# Mutations in an antibody Fv against a Bacteroidales acyltransferase

The surface this antibody Fv covers on a Bacteroidales acyltransferase centres on a strand rich in charged residues and the loop that follows it. Beside them lie a hydrophobic patch and part of a helix.

Target sequence: MGKNTVINFGCYLDNRRGIYIGNNVGIAHNTKIYTLGHDLNDPKFSTKGAPVYIEDDVFIFSNALVMPGVTVGEGAIVLAGSVVTKNVEPWTIVGGNPAKKIRERNRDIDYKQVYRYWFAL

Starting Fv: VH: QVQLVQSGAEVKKPGASVKVSCKASGYTFTGYYINWVRQATGQGLEWMGWIKLNDGLTGYAQKFQGRVTMTRNTSISTAYMELSSLRSEDTAVYYCARDDFNTDLLKLDYWGQGTTVTVSS VL: QSVLTQPPSVSAAPGQKVTISCSGSSSNIGLFPVSWYQQLPGTAPKLLIYDNSKRASGIPDRFSGSKSGTSATLGITGLQTGDEADYYCGTLEIGVNLYVVFGGGTKLTVL

The two are predicted to dock like this:
């Protein structure tokens, strides 16, 4: 868990296969990160898992789901209520179920200032 | 020269649907979003939604979710907004506006001329 | 009420300066750059300022913009009668999707 990283109330972090969180990360309330699940394509419905990586300067907004094996790239924003099933490109905004790229981010924004405003609510 | 040309004025009865078109020229159509914004007489701008023109991904304002459909036909560089279950409160001028999807800044740099939709019994 | 708050009207004499405020929140102005739009009577809106302070093509330097925290300001100096219009701030907002939000508009009267 990196410097200046905050995880709000009601988050569920399934670290059974590892969750690795960088610096300056914000994870808003009720977000769930899974590293273990069941393989729906397996007739025995067996357990399947892989680690999750949340890179530096990522914001994950309220009530998101991050599925096993996902890397959320540096500087990405995950919109509230998103279901993240695939890797998220660095410096992008993704949203929806399944989450898809909406926009690229402006890298000139001071994330420490923005982070403080958002999570102080 | 960038230009957005909208379809002509419409008069509709309550309960009907309207479909407004927005034909783009002078730029690479699929490299942008189209936003739809309406304005009732004497009122401010009310954002309705955007469509990402390269893949058809949409985002709708909560007020219009379930009544609005935004589509495009990339072969003729045309975006469409369809509003169903019309009410008298939907009487407004409807604008399309171009928006750069590659950044997280709002930049509505070119607007259509507007399409007046009147809903009356 | 609009998500972004603007004064309903402002006025000043030709040659003077006005500012128009736009007050938002951490979910919009606090995260995203602000743009400003001019709407002359009977016309479509026109982009003035984007990325907080950058002027759109063809916009004279007497129009300026700035942002501080969750608020933005449009400045207009050397007022002319042709500046009489409605002015809107706009930005993006975080939610279950990425939304666009506008201020309620400010009517500028040049007396």
């Amino acid at each position: 868990m990196g410097k200046n990283t905050v995880i709000n109330f009601g988050c569920y972090l399934d670290n059974r296969r590892g969750i690795y969180i960088g610096n300056n990360v914000g994870i808003a309330h009720n977000t769930k990160i899974y590293t273990l699940g069941h393989d729906l394509n397996d007739p025995k419905f067996s357990t399947k898992g892989a680690p999750v990586y949340i890179e530096d300067d990522v914001f994950i907004f309220s009530n998101a789901l991050v599925m096993p094996g996902v890397t959320v790239g540096e500087g990405a924003i995950v919109l509230a209520g998103s279901v993240v099933t695939k890797n998220v490109e660095p410096w992008t905004i993704v949203g929806g179920n399944p989450a898809k790229k909406i926009r690229e981010r402006n890298r000139d924004i001071d994330y420490k200032q923005v982070y403080r405003y958002w999570f102080a609510l | 020269q960038v230009q957005l040309v909208q379809s002509g004025a419409e008069v509709k009865k309550p309960g009907a649907s309207v479909k407004v078109s927005c034909k783009a020229s002078g730029y690479t159509f699929t490299g942008y979003y189209i936003n739809w914004v309406r304005q009732a007489t004497g009122q401010g701008l009310e954002w309705m939604g955007w469509i990402k023109l390269n893949d058809g991904l949409t985002g709708y304002a909560q007020k219009f979710q379930g009544r609005v459909t935004m589509t495009r036909n990339t072969s003729i560089s045309t975006a469409y907004m369809e509003l169903s279950s019309l009410r008298s409160e939907d009487t407004a001028v409807y604008y399309c506006a171009r928006d750069d999807f590659n950044t997280d800044l709002l930049k509505l740099d070119y607007w259509g001329q507007g399409t007046t939709v009147t809903v009356s019994s | 009420q609009s998500v972004l708050t603007q004064p309903p009207s402002v006025s000043a004499a030709p040659g003077q300066k006005v500012t128009i405020s736009c007050s938002g929140s951490s979910s919009n102005i606090g995260l995203f750059p602000v743009s400003w739009y001019q709407q002359l009577p009977g016309t479509a809106p026109k982009l003035l300022i984007y990325d907080n302070s950058k002027r759109a093509s063809g916009i004279p330097d007497r129009f300026s913009g700035s942002k501080s925290g969750t608020s933005a300001t449009l400045g207009i100096t050397g007022l002319q009668t042709g500046d009489e219009a409605d002015y809107y701030c706009g930005t993006l907002e975080i939610g279950v999707n990425l939304y666009v939000v506008f201020g309620g508009g400010t009517k500028l009267t040049v007396l």

Binder residues carry H: for the heavy chain or L: for the light chain, and residues without a prefix belong to the target. Numbering runs sequentially along each chain and follows no antibody scheme. All structures and effects on binding described here are computed predictions, with no laboratory measurement behind them.

In the starting model, the heavy chain covers Lys100 to Asn106, with a salt bridge from H:Asp99 to Arg103 and several hydrogen bonds involving backbone atoms. The light chain rests against Phe61, Leu79, Ile102, Arg103, Val114 and Tyr117. Each round mutates the incumbent, the best design so far, and is compared with it.

## Round 1: H:p.Phe101Arg and H:p.Thr103Arg

Two CDR-H3 residues become arginine: H:Phe101, which grazes Ile102, Arg103 and Glu104, and H:Thr103, whose backbone hydrogen-bonds to Arg103. The variant shows a large loss of predicted affinity and is dropped.

It cannot be placed reliably on the target. Two added positive charges near Arg103 may be repulsive, though the pairing hides each mutation's share.

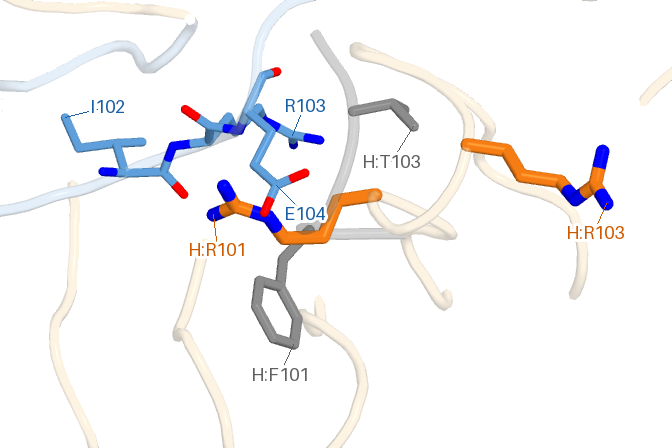
H:p.Phe101Arg and H:p.Thr103Arg are laid onto the earlier design's pose by Ile102, Arg103 and Glu104, with old side chains gray, new ones orange and target residues blue. These views use one predicted model apiece and draw its polar contacts as dashes; only those that persist from model to model count as bonds in the text.

## Round 2: H:p.Tyr33Leu and H:p.Phe101Arg

The same H:Arg101 now accompanies leucine in place of H:Tyr33, a CDR-H1 residue that leans on Ile102 and hydrogen-bonds to its backbone. The computed verdict is improved binding, and this variant becomes the incumbent.

H:Leu33 only brushes Arg103, while H:Arg101 makes a backbone-to-backbone hydrogen bond with Glu104. Removing the bulky tyrosine may let CDR-H3 settle against the strand, but this round alone cannot assign the credit.

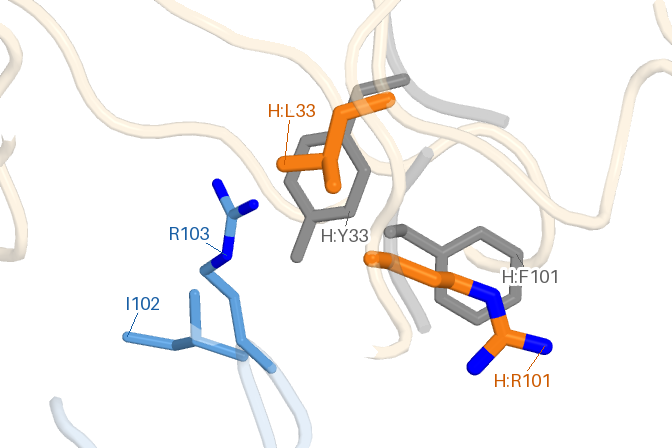
H:p.Tyr33Leu and H:p.Phe101Arg appear with Ile102 and Arg103.

## Round 3: L:p.Leu92Asp and L:p.Gly95Ile

In CDR-L3, L:Leu92 lies against Arg103, and L:Gly95 shares a backbone hydrogen bond with Ala80. Where they become aspartate and isoleucine, predicted affinity falls steeply, so the incumbent stays.

No dependable binding mode emerges. Aspartate could in principle pair with Arg103, but losing a nonpolar contact, crowding the glycine position, or both may outweigh that.

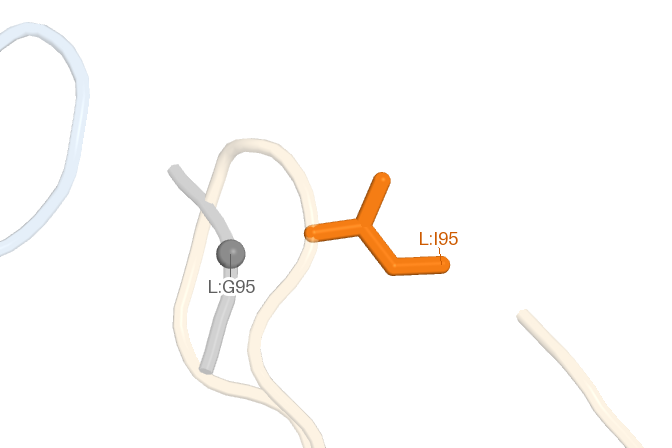
L:p.Gly95Ile is laid onto the earlier design's pose.

## Round 4: L:p.Asn97Phe

Phenylalanine replaces L:Asn97, a CDR-L3 residue in marginal contact with Leu79 and Ile102. The mutation is predicted to be highly detrimental to binding and is set aside.

The modelled complex is too uncertain to supply new contacts. Although the neighbours are hydrophobic, there may be no room for a ring.

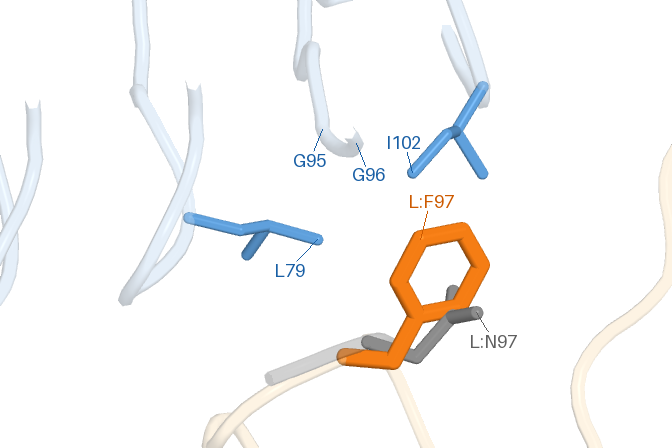
L:p.Asn97Phe appears with the target's Leu79, Gly95, Gly96 and Ile102.

## Round 5: H:p.Leu105Thr

H:Leu105 in CDR-H3, which hydrogen-bonds to Arg103 through its backbone, becomes threonine. The variant is expected to associate with the target more readily than the incumbent, and takes its place.

The backbone bond persists, while H:Leu33 closes onto Arg103 and L:Ser27 meets Trp118. A smaller side chain bearing a hydroxyl plausibly suits the nearby polar Asn106 better than leucine does.

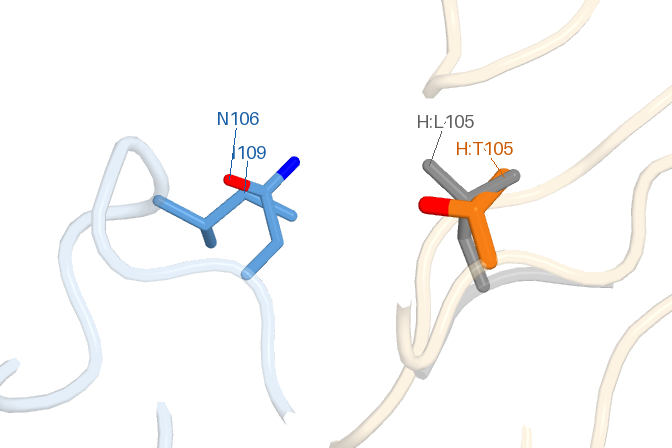
H:p.Leu105Thr is shown with Asn106 and Ile109.

## Round 6: H:p.Leu33Asp and H:p.Asp99Glu

Both mutated residues engage Arg103, H:Leu33 through packing and H:Asp99 through the salt bridge from CDR-H3. When aspartate and glutamate replace them, the modelled complex is far weaker, and neither is kept.

H:Glu99 retains the bridge, but H:Asp33 finds no lasting contact. H:Lys52 shifts from Lys101 to Ile102, H:Leu57 leaves Lys100, and H:Asp100 loses its bond to Arg103. The extra charge or the longer bridging side chain may displace the heavy chain along the strand.

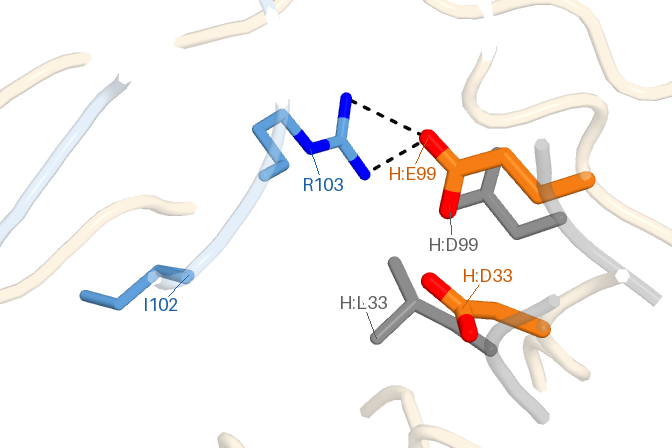
H:p.Leu33Asp and H:p.Asp99Glu are drawn with Ile102 and Arg103.

## Round 7: H:p.Thr103Gln

H:Thr103, bonded through its backbone to Arg103, gives way to the longer glutamine. The result is a loss of predicted affinity, so threonine stays.

The backbone bond survives, but H:Leu33 parts from Arg103 and L:Ser27 from Trp118. Threonine's short, branched side chain may support the loop's shape in a way that flexible glutamine cannot.

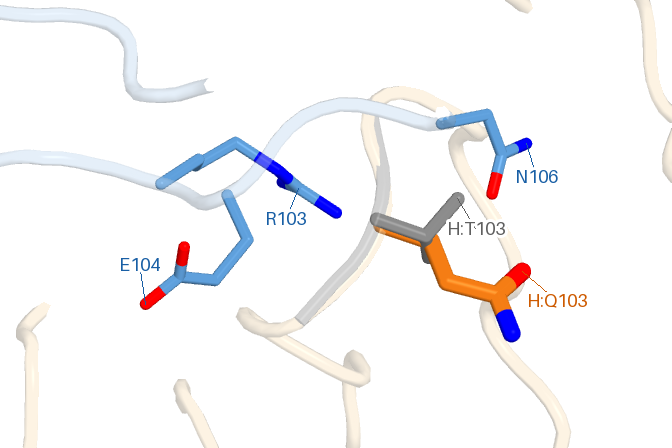
H:p.Thr103Gln appears with Arg103, Glu104 and Asn106.

## Round 8: L:p.Ile94Phe and L:p.Val96Gly

In CDR-L3, L:Ile94 sits on Phe61 and Leu79, while L:Val96 skims Leu79 and Ala80. The computed verdict on changing them to phenylalanine and glycine is greatly reduced binding, and the pair is discarded.

L:Phe94 keeps both contacts and adds Val114, and L:Gly96 bonds to the backbone of Ala80. CDR-H3 gains contacts too, but H:Asp100 and H:Thr105 lose their backbone bonds to Arg103, and H:Arg101 its bond to Glu104. The local gains seem to come at the cost of the heavy chain's alignment on the strand.

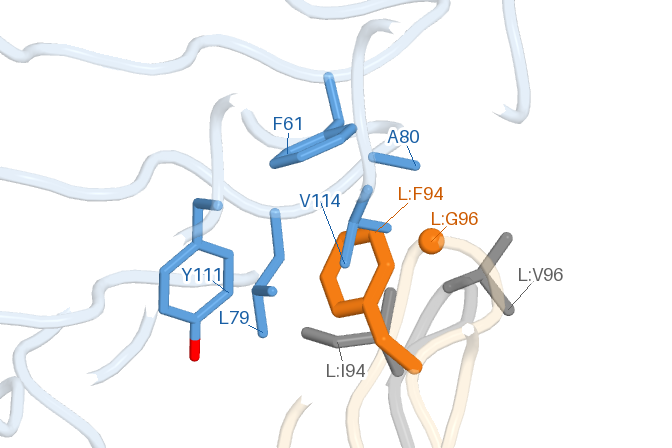
L:p.Ile94Phe and L:p.Val96Gly appear by Phe61, Leu79, Ala80, Tyr111 and Val114, with the old binder laid onto the new pose.

## Round 9: L:p.Asp51Glu

L:Asp51 in CDR-L2 lies just within reach of Asn106 and Ile109. Where it is lengthened to glutamate, predicted affinity is roughly preserved, and the incumbent remains.

L:Glu51 makes only glancing contact with Asn106. A peripheral change that conserves charge probably disturbs little.

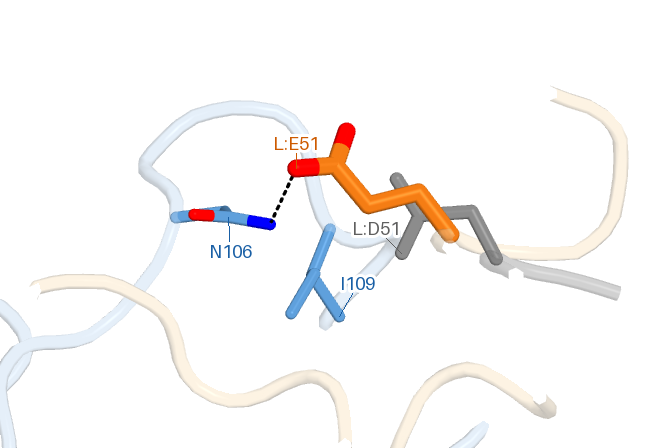
L:p.Asp51Glu is shown with Asn106 and Ile109.

## Round 10: L:p.Gly95His

Histidine replaces L:Gly95, which in this incumbent lightly touches Leu79 and Ala80. The mutation is expected to be strongly detrimental to binding and is not retained.

L:His95 merely grazes Ala80, while L:Leu98 loses Ile102 and H:Leu57 loses Lys100. Glycine may permit a close approach or a backbone turn that side chains hinder, which would also fit round 3.

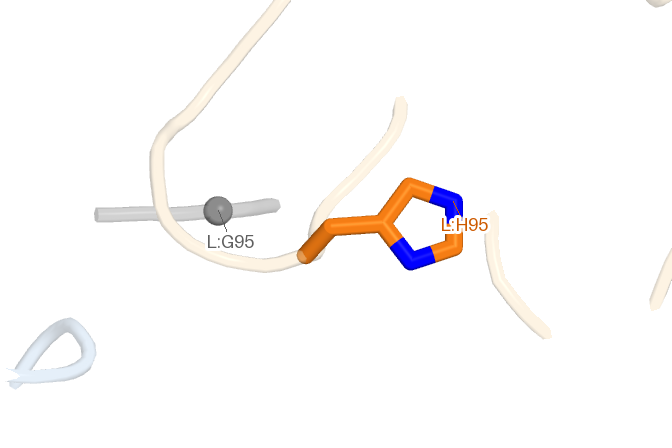
L:p.Gly95His is seen in close-up.

## Round 11: H:p.Thr105Leu and L:p.Leu31Met

H:Thr105, with its backbone bond to Arg103, returns to leucine, and methionine replaces L:Leu31, a CDR-L1 residue against Val114 and Trp118. The variant is predicted to associate less readily than the incumbent and is dropped.

H:Leu105 keeps the backbone bond, L:Met31 contacts Phe61, Val114 and Tyr115, and L:Ser27 leaves Trp118. Undoing round 5 could explain the decline, so methionine's own effect is unresolved.

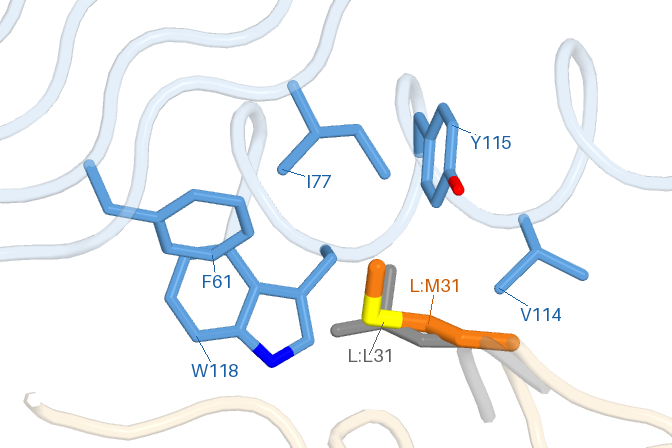
L:p.Leu31Met appears with Phe61, Ile77, Val114, Tyr115 and Trp118.

## Round 12: H:p.Leu106Asp

H:Leu106 in CDR-H3 has only faint contact with Arg103. When aspartate is introduced here, the computed complex is much weaker, so leucine stays.

H:Asp106 has no stable partner on the target. H:Arg101 gains contact with Arg103 and L:Leu98 moves from Ile102 to Leu79, while H:Asp104 loses its bonds to the backbones of Glu104 and Asn106. Leucine may brace the loop from within, a role that a charged group would fill poorly.

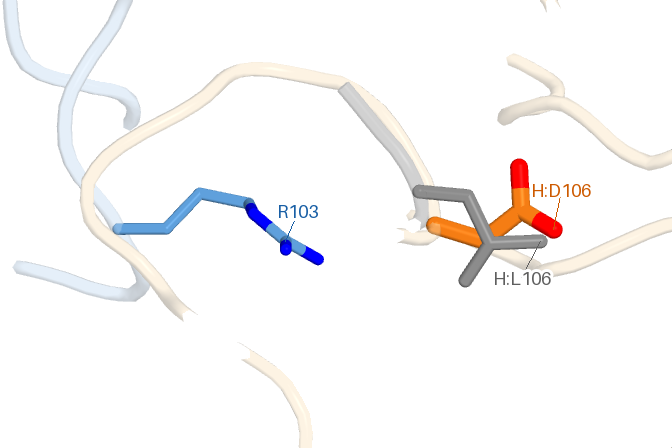
H:p.Leu106Asp is drawn with Arg103.

## Round 13: H:p.Thr103Ala

H:Thr103, whose backbone engages Arg103, is trimmed to alanine. This variant registers a loss in predicted affinity and is set aside.

The backbone bond again holds, and H:Leu33 again separates from Arg103. Since a longer and a shorter residue both fall behind, threonine's branching or the placement of its hydroxyl probably matters.

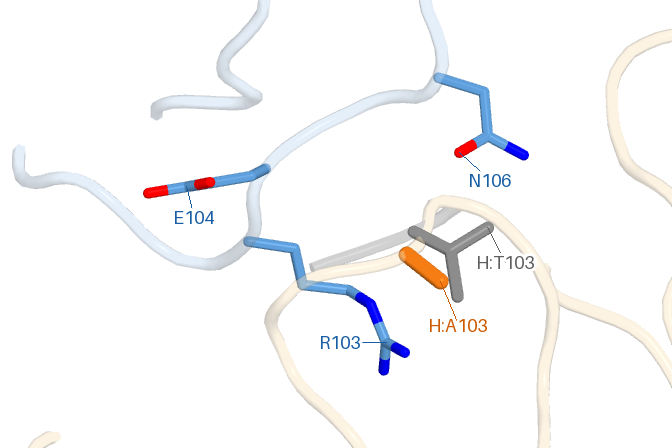
H:p.Thr103Ala is shown with Arg103, Glu104 and Asn106.

## Round 14: H:p.Arg101Phe

H:Arg101, bonded backbone to backbone with Glu104, reverts to phenylalanine. The predicted verdict is improved binding, making this the incumbent.

H:Phe101 keeps that bond and lies against Arg103. H:Lys52 gains contact with Ile102, although H:Leu33 eases away from Arg103 and L:Ser27 and L:Leu31 release Trp118. An aromatic ring is plausibly a better neighbour for Arg103 than another positive charge, which suggests that the gain in round 2 comes from H:p.Tyr33Leu.

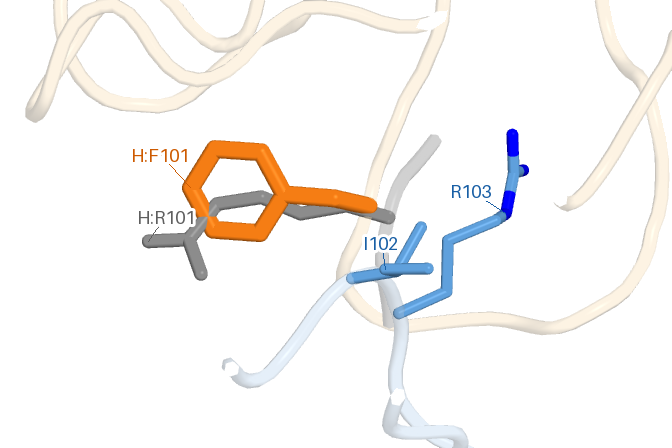
H:p.Arg101Phe appears with Ile102 and Arg103.

## Round 15: L:p.Gly95Val

L:Gly95 still sits at the fringe of Leu79 and Ala80. Where it becomes valine, modelled affinity declines, and glycine is retained.

L:Val95 brushes Phe61 and L:Ile94 reaches Ile77, but H:Lys52 and L:Leu98 lose their packing with Ile102, and H:Leu57 leaves Lys100. The penalty is milder than with histidine, yet the similar losses suggest that added bulk here shifts the whole Fv.

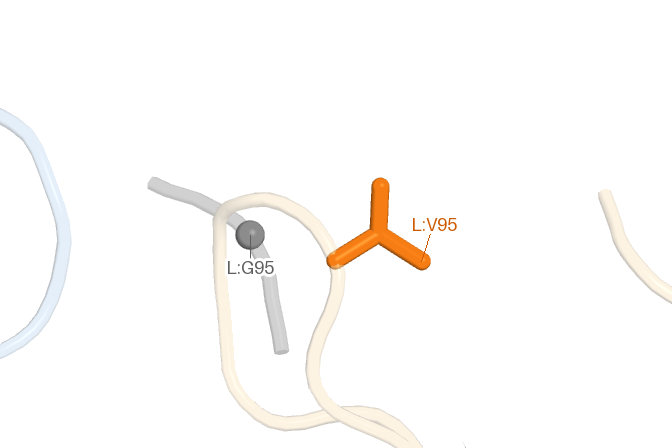
L:p.Gly95Val is seen in close-up.

## Round 16: H:p.Leu33Lys

Lysine replaces H:Leu33, now only in light contact with Arg103. Relative to the incumbent, the mutation is predicted to be severely detrimental to binding, and it is discarded.

The Fv has no trustworthy placement, so contacts cannot explain the result. Repulsion from Arg103 or the cost of burying a charge may be responsible.

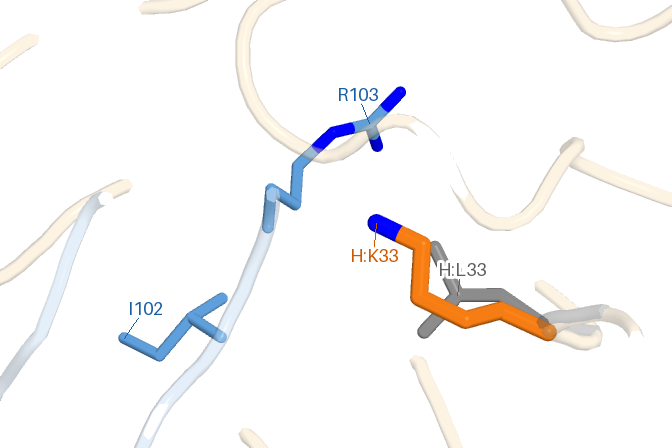
H:p.Leu33Lys is laid onto the earlier design's pose by Ile102 and Arg103.

## The best design and what the target favors

The round 14 variant is the best of the series. It differs from the start by H:p.Tyr33Leu and H:p.Leu105Thr and ranks far above it in predicted binding, with an interface modelled at moderate confidence.

Final Fv: VH: QVQLVQSGAEVKKPGASVKVSCKASGYTFTGYLINWVRQATGQGLEWMGWIKLNDGLTGYAQKFQGRVTMTRNTSISTAYMELSSLRSEDTAVYYCARDDFNTDTLKLDYWGQGTTVTVSS VL: QSVLTQPPSVSAAPGQKVTISCSGSSSNIGLFPVSWYQQLPGTAPKLLIYDNSKRASGIPDRFSGSKSGTSATLGITGLQTGDEADYYCGTLEIGVNLYVVFGGGTKLTVL

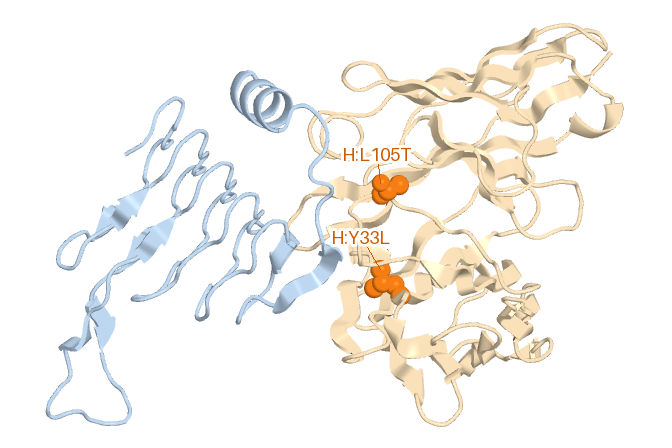
The whole final complex shows the target in pale blue, the binder in pale orange and side chains that differ from the start as orange spheres.

The predictions favor a binder organized around Arg103 and its strand. H:Asp99 supplies the negative charge, H:Phe101, L:Leu92 and L:Leu98 provide aromatic and aliphatic packing, and the CDR-H3 backbone bonds to Arg103 and Glu104. Short polar residues suit the following loop, where H:Thr103, H:Asp104 and H:Thr105 all hydrogen-bond to Asn106 in the final model.

Around this core, the models favor largely hydrophobic contacts: H:Trp50 with Ile102, H:Leu57 with Lys100, L:Ile94 with Phe61 and Leu79, and L:Leu31 with Val114. Several residues with little direct contact also appear to matter, with leucine preferred at H:33 and H:106, glycine at L:95 and asparagine over phenylalanine at L:97.

The predictions argue against extra charges of either sign around Arg103, added bulk at the tip of CDR-L3, and new contacts gained at the expense of the hydrogen bonds along the strand.